Designing a minibinder against HypA

The target is the hydrogenase maturation factor HypA from Paucidesulfovibrio: MHEMSLIDSILNILADERSKQNLGKITKVTLQNGKLAGVVTEALLFAWEALTPGTQFEGCEIEVRETPLILRCFSCKKEFEAESAMLAECPECGQEIGHEVVSGREFLIENVEVEDSEGEAGGDTAPTS

The starting minibinder is: SMPDEVLRRRGYDTLNATLYYDRAEPIGDDTYMAALSVRYRNAKGRLHIDNIRETVSAAELRALQ

Computed backbone of the complex, before any changes:
Amino acid sequence: MHEMSLIDSILNILADERSKQNLGKITKVTLQNGKLAGVVTEALLFAWEALTPGTQFEGCEIEVRETPLILRCFSCKKEFEAESAMLAECPECGQEIGHEVVSGREFLIENVEVEDSEGEAGGDTAPTS
Amino acid sequence: SMPDEVLRRRGYDTLNATLYYDRAEPIGDDTYMAALSVRYRNAKGRLHIDNIRETVSAAELRALQ
């Protein structure tokens, strides 16, 4: 499944980032899923639940933000939301063709929430002897 | 500074947030798409890392590095 491979790649990226930056546990990940990205949100959520148990991401929350398709009218240059890149009627001038895709193709990691590192978070850990 | 200007324009508190340069790709004449990240703590003290993109000139790109 395409979304299984995407989530596997995302988890590898996150694991590498965590290691390189010496971050605490990643507790929440927010993804942007553009209308034209060719990615099914429900399949992403399913893949996440399938791939995170038994890993450093067990219990990590996922949020997928579906982002709209925004076109810029060919004729009047007004930006507007559309359901498809083909044959979308501009609400200002009625032009239906030639519009530029401004956004909606993206698929990316928008935000990561991280827990403080063990033993260094706010000095809460007592020394052991 | 250019990092501070980017942070302020996007509503970050420059005393709480740090801008990091990740990479850039040319997208036109003297125009680049810079991939940046912002590291900050939210009101609850939790660490957040936002990935953002900024369209910049070559001069601005140098100022971000």

Every structure and binding verdict here comes from prediction, and none has been measured.

What happens when the binder's third strand takes R46K/H48N? Predicted affinity rises sharply. Lys46 still rests against the target's Glu113, though without the arginine's salt bridge. Asn48, like the histidine, hydrogen-bonds to the target's Asn111 and touches Glu113, to which the binder's Asn42 now forms a hydrogen bond. Smaller side chains may give Asn42 room, but neither mutation can be credited alone. This becomes the working design.

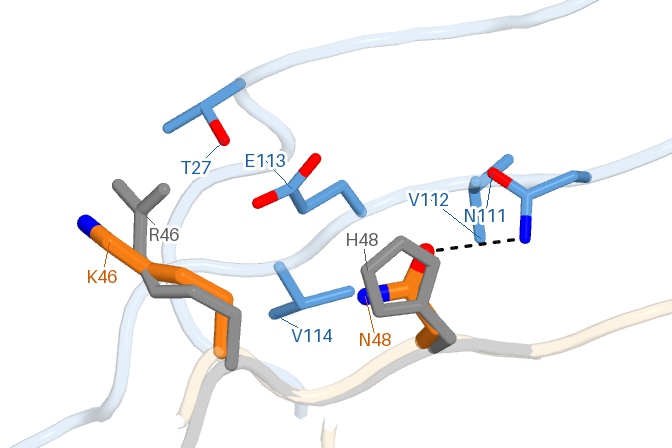
R46K/H48N near the target's Asn111 and Glu113, with old side chains in gray, new ones in orange and target residues in blue. The close-ups each come from a single predicted structure, whose polar contacts are dashed; some don't hold up in repeat predictions, and the text doesn't count them.

How does Y40M/I49R fare? By the model, it is far less likely to bind, and it cannot be placed reliably. Tyr40 only grazes the target's Asn111, but Ile49 lies against the target's Leu23 and Val112 and pairs with the Val112 backbone. A charged arginine plausibly suits that hydrophobic patch poorly, though losing the tyrosine may also matter.

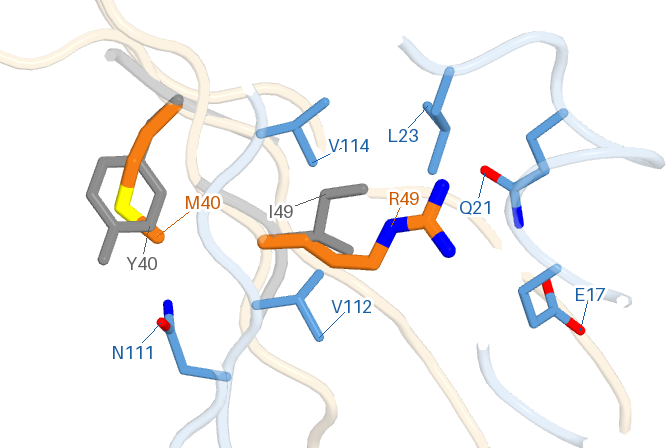
Y40M/I49R laid onto the earlier pose, near the target's Leu23, Asn111 and Val112.

And N48F/N51D, both in the third strand? Predicted affinity drops steeply, leaving no trustworthy pose. In the working design, Asn51 hydrogen-bonds to the backbone of the target's Ile109 and Glu110. Aspartate has no side-chain donor and adds negative charge to an acidic region, while phenylalanine cannot make Asn48's hydrogen bond. Either could be responsible.

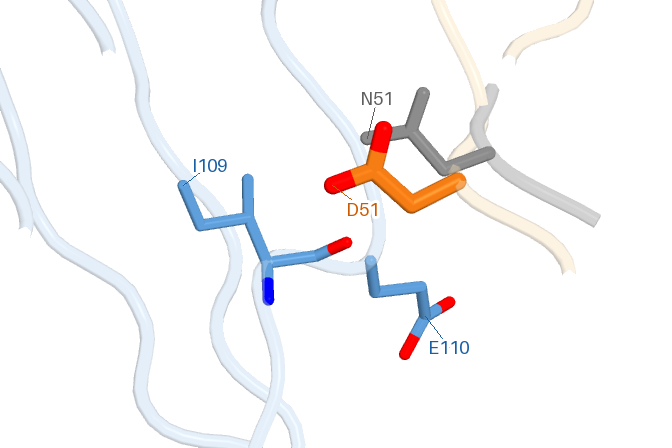
N51D beside the target's Ile109 and Glu110.

What if two polar residues turn hydrophobic, in N48V/D50L? The variant is much less likely to bind, and the model finds no convincing placement. Asn48 and Asp50 both hydrogen-bond to the target's Asn111. Neither valine nor leucine can do so through its side chain, which suggests that this spot prefers polar partners.

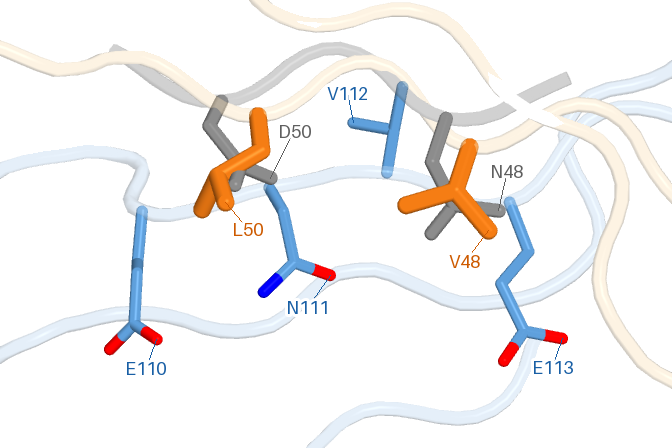
N48V/D50L with the target's Glu110 through Glu113.

Where does R39S/L47M lead? To a large fall in predicted affinity, again with an uncertain pose. Arg39, in the binder's second strand, hydrogen-bonds to Gln21 on a target helix, and serine is probably too short to reach it. Leu47 lies against the target's Val114, a fit that flexible methionine may not reproduce.

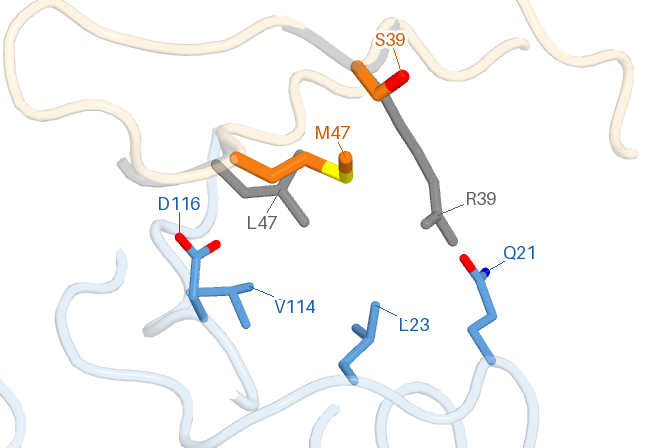
R39S/L47M laid onto the earlier pose, near the target's Gln21 and Val114.

What about L47V/D50M? The model finds it less likely to bind. Val47 keeps both the backbone pairing and the packing with the target's Val114. Met50 trades aspartate's hydrogen bond to Asn111 for simple contact with the target's Glu110 and Asn111. The binder shifts, and Asn48 gains contact with Asn111. The lost hydrogen bond is a plausible cost.

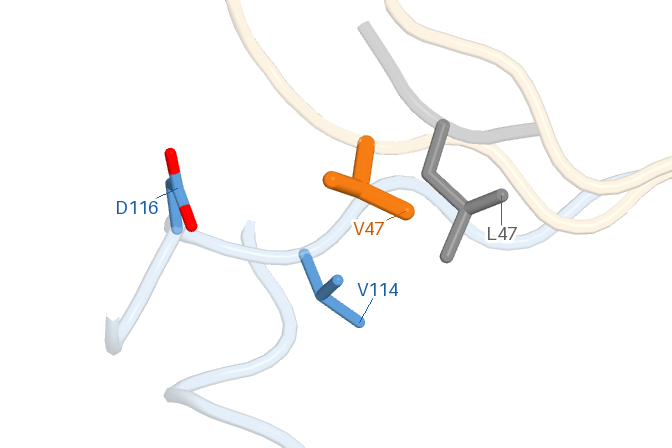
L47V near the target's Val114 and Asp116.

How is Y40E/K46Y received? Predicted affinity falls a long way, and no dependable pose emerges. Glu40 replaces a tyrosine that brushes the target's Asn111, and Tyr46 replaces the lysine resting on the target's Glu113. Together they make the binder more negative, which may be unwelcome opposite an acidic strand.

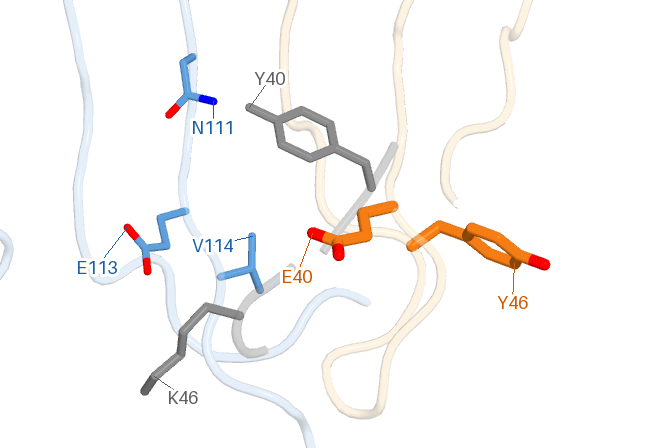
Y40E/K46Y laid onto the earlier pose, near the target's Asn111 and Glu113.

What does N51Y/S57T do? It makes the binder far more likely to bind, by the model. Tyr51 gives up asparagine's hydrogen bond to the target's Ile109 backbone, keeps the backbone pairing with Glu110, and spreads its ring over Ile109, Glu110 and Val112. Asn48 gains a hydrogen bond to the target's Glu113, and the Ile49 backbone gains one to Asn111. Loop position 57 makes no lasting target contact with either residue, so the ring is the likelier cause, though it is not tested alone. Both mutations join the working design.

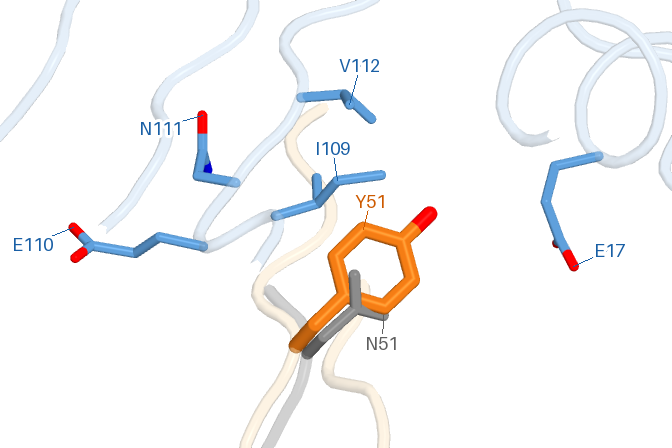
N51Y with the target's Glu17 and Ile109 through Val112.

What follows from R39G/K46R? A steep decline in predicted affinity. Glycine has no side chain to offer the target's Gln21, so that hydrogen bond disappears. Arg46 touches the target's Glu113 as lysine does, without recovering the starting salt bridge. The pose moves, and Asn48 loses its bond to Glu113. Either mutation may contribute, since this also undoes an earlier change.

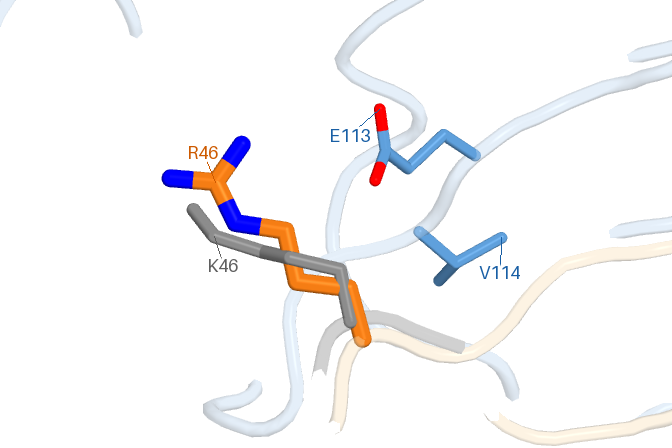
K46R beside the target's Glu113 and Val114.

And R41A/N42D, in the second strand? This variant is far less likely to bind in the model. Ala41 loses arginine's salt bridge to the target's Asp116, and Asp42 sets a negative charge beside the target's Glu113, where asparagine offers a hydrogen bond. The binder shifts, and Lys46 and Asn48 both leave Glu113. Lost attraction and added repulsion probably combine.

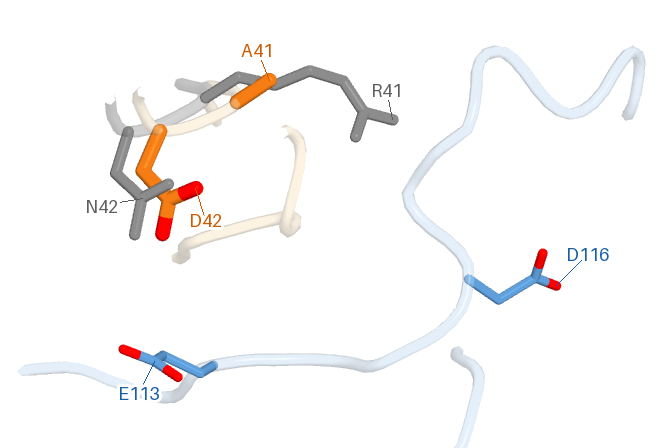
R41A/N42D with the target's Glu113 and Asp116.

How does the third strand take I49T/R53Q? Predicted affinity is much lower, and the model cannot settle on a pose. Threonine is branched like isoleucine but smaller and polar, so it would presumably cover the target's Leu23 and Val112 less well. Arg53 only skims the target's Leu108, although its charge could matter too.

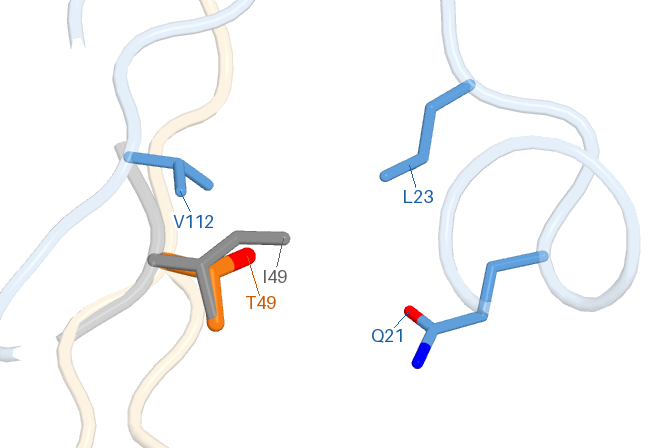
I49T laid onto the earlier pose, near the target's Gln21, Leu23 and Val112.

What comes of R39K/K46N? Predicted affinity stays about level. Lys39 preserves the hydrogen bond to the target's Gln21. Asn46 stays against the target's Glu113 and hydrogen-bonds to it, while Asn48 loses its own bond there. Apparently another long donor serves at 39, and charge is dispensable at 46. The working design is unchanged.

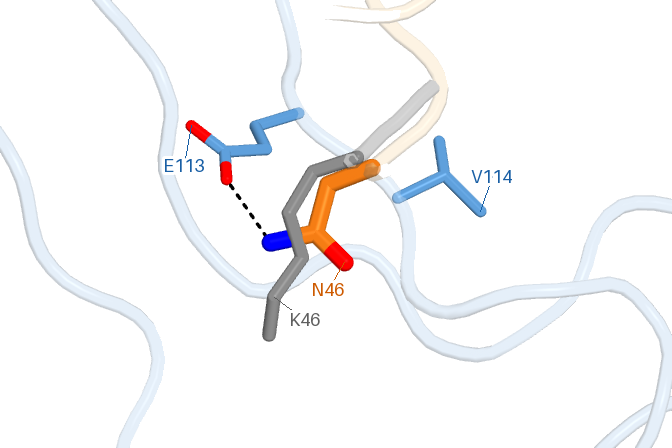
K46N beside the target's Glu113 and Val114.

What about the pairing K46N/Y51H? Now predicted affinity falls. Asn46 again bonds to the target's Glu113 in place of Asn48. His51 keeps the backbone pairing and adds hydrogen bonds to the target's Glu17 and Ile109 backbone, but loses tyrosine's broad packing. Ile49 also loses its contact with the target's Val112 and its bond to Asn111. Since K46N was just tolerated, we can infer that new hydrogen bonds at 51 do not make up for the larger ring.

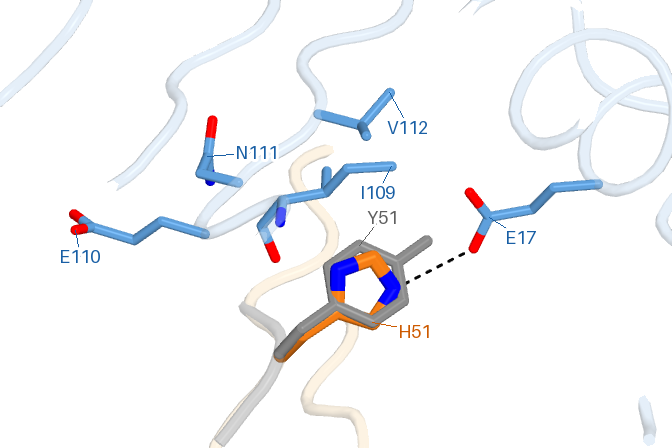
Y51H with the target's Glu17 and Ile109 through Val112.

And R39S/Y51H? By the model it is much less likely to bind, with no credible placement. It replaces both the arginine that reaches the target's Gln21 and the tyrosine that covers the target's Ile109 and Val112. His51 still allows a pose in the previous variant, so suspicion falls on the short side chain at 39.

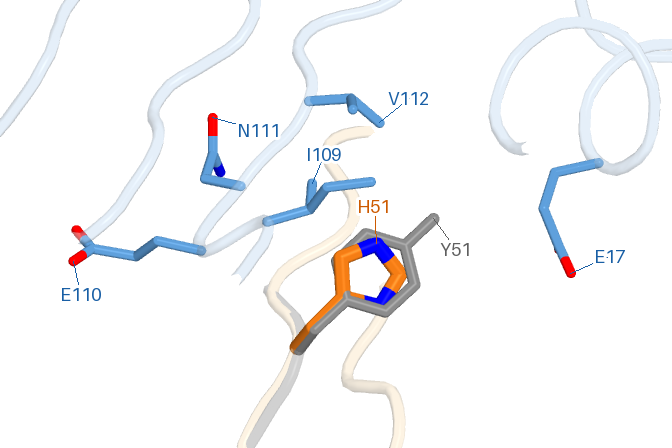
Y51H laid onto the earlier pose, near the target's Glu17, Ile109 and Val112.

What is the effect of Y40N/K46N? Predicted affinity goes down. Asn40 loses tyrosine's slight touch on the target's Asn111, Asn46 merely brushes the target's Glu113 through Glu115, and Asn48 lets go of Glu113. Tyr40's small contact hardly explains this; perhaps its ring supports neighbouring binder residues.

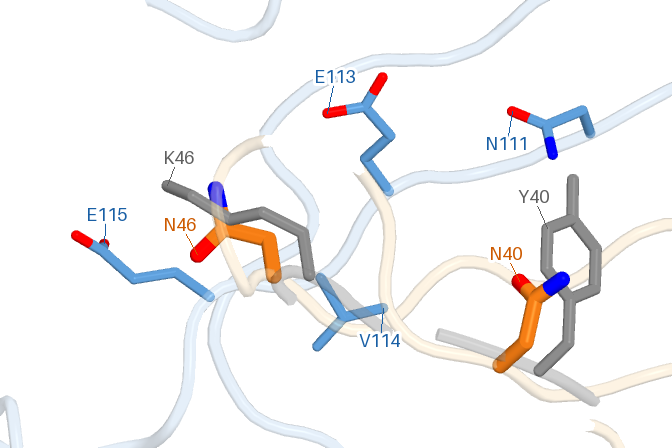
Y40N/K46N with the target's Asn111 and Glu113 through Glu115.

How do the neighbouring mutations K46I/L47W perform? The binder becomes less likely to bind, in the model's view. Ile46 still touches the target's Glu113. Trp47 keeps leucine's contacts with the target's Val114 and also touches and hydrogen-bonds to Asp116, while Ile49 reaches Val114. But Asn42 and Asn48 both lose their hydrogen bonds to Glu113, and Asn48 its packing there, which may outweigh the gains.

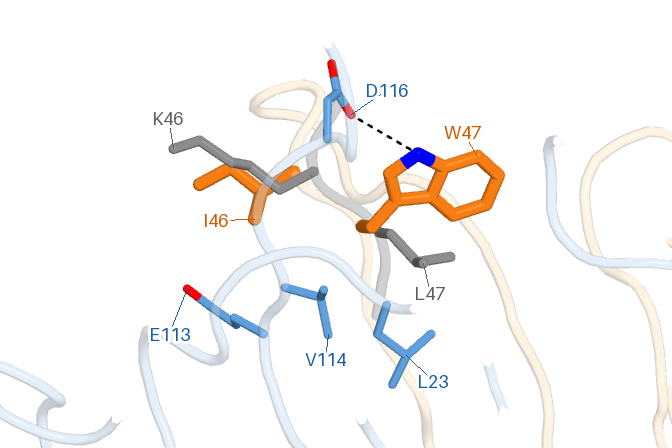
K46I/L47W with the target's Glu113, Val114 and Asp116.

What does the model make of L47M/N48D? Predicted affinity declines. Met47 retains the backbone pairing with the target's Val114 but no longer nestles against it. Asp48 loses asparagine's hydrogen bonds to the target's Asn111 and Glu113 and brings like charges together. The binder's Lys44 and Lys46 form salt bridges with Glu113, apparently too little compensation.

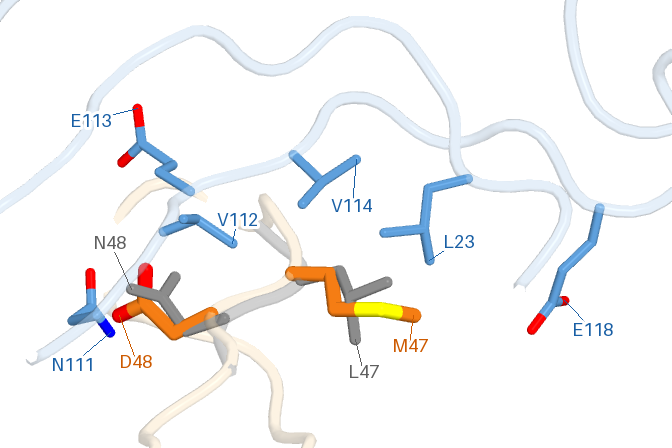
L47M/N48D with the target's Asn111, Glu113 and Val114.

The best design overall carries R46K/H48N/N51Y/S57T. It has a confidently modelled interface and is predicted to be far more likely to bind than the start: SMPDEVLRRRGYDTLNATLYYDRAEPIGDDTYMAALSVRYRNAKGKLNIDYIRETVTAAELRALQ

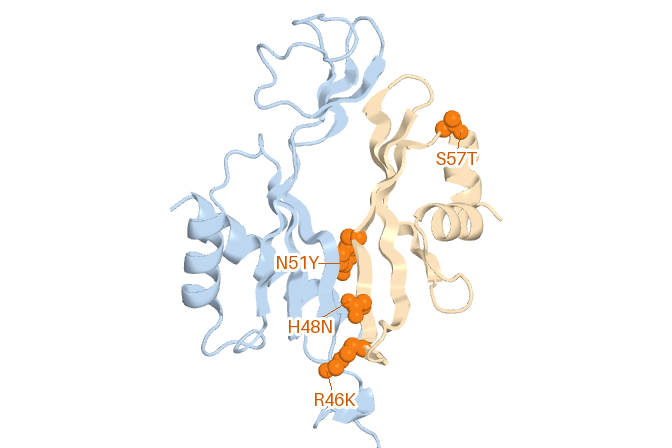
The final complex, with the target in pale blue, the binder in pale orange and the side chains that differ from the start as orange spheres.

So what does HypA want from a binder? The predictions favor a strand that pairs, through binder positions 47, 49 and 51, with the backbone of the target's Val114, Val112 and Glu110. Those positions do best with leucine, isoleucine and tyrosine, respectively, covering the target's Val114, Leu23, Val112 and Ile109. Between them, Asn48 and Asp50 supply polar partners for the target's Asn111. The target's Glu113 is well served by Asn42 and Asn48, with lysine or, in some settings, asparagine at 46. In the binder's second strand, the model prefers arginine or lysine at 39 to reach Gln21, tyrosine at 40, and arginine at 41 opposite Asp116.

Because the mutations come in pairs, these individual preferences are inferences. The predictions argue against short side chains at 39, polar or charged ones at 49, hydrophobic ones at 48 and 50, and new acidic residues at 40, 42, 48 or 51. They also warn against adding a hydrogen bond or salt bridge at the expense of the packing and polar contacts around it.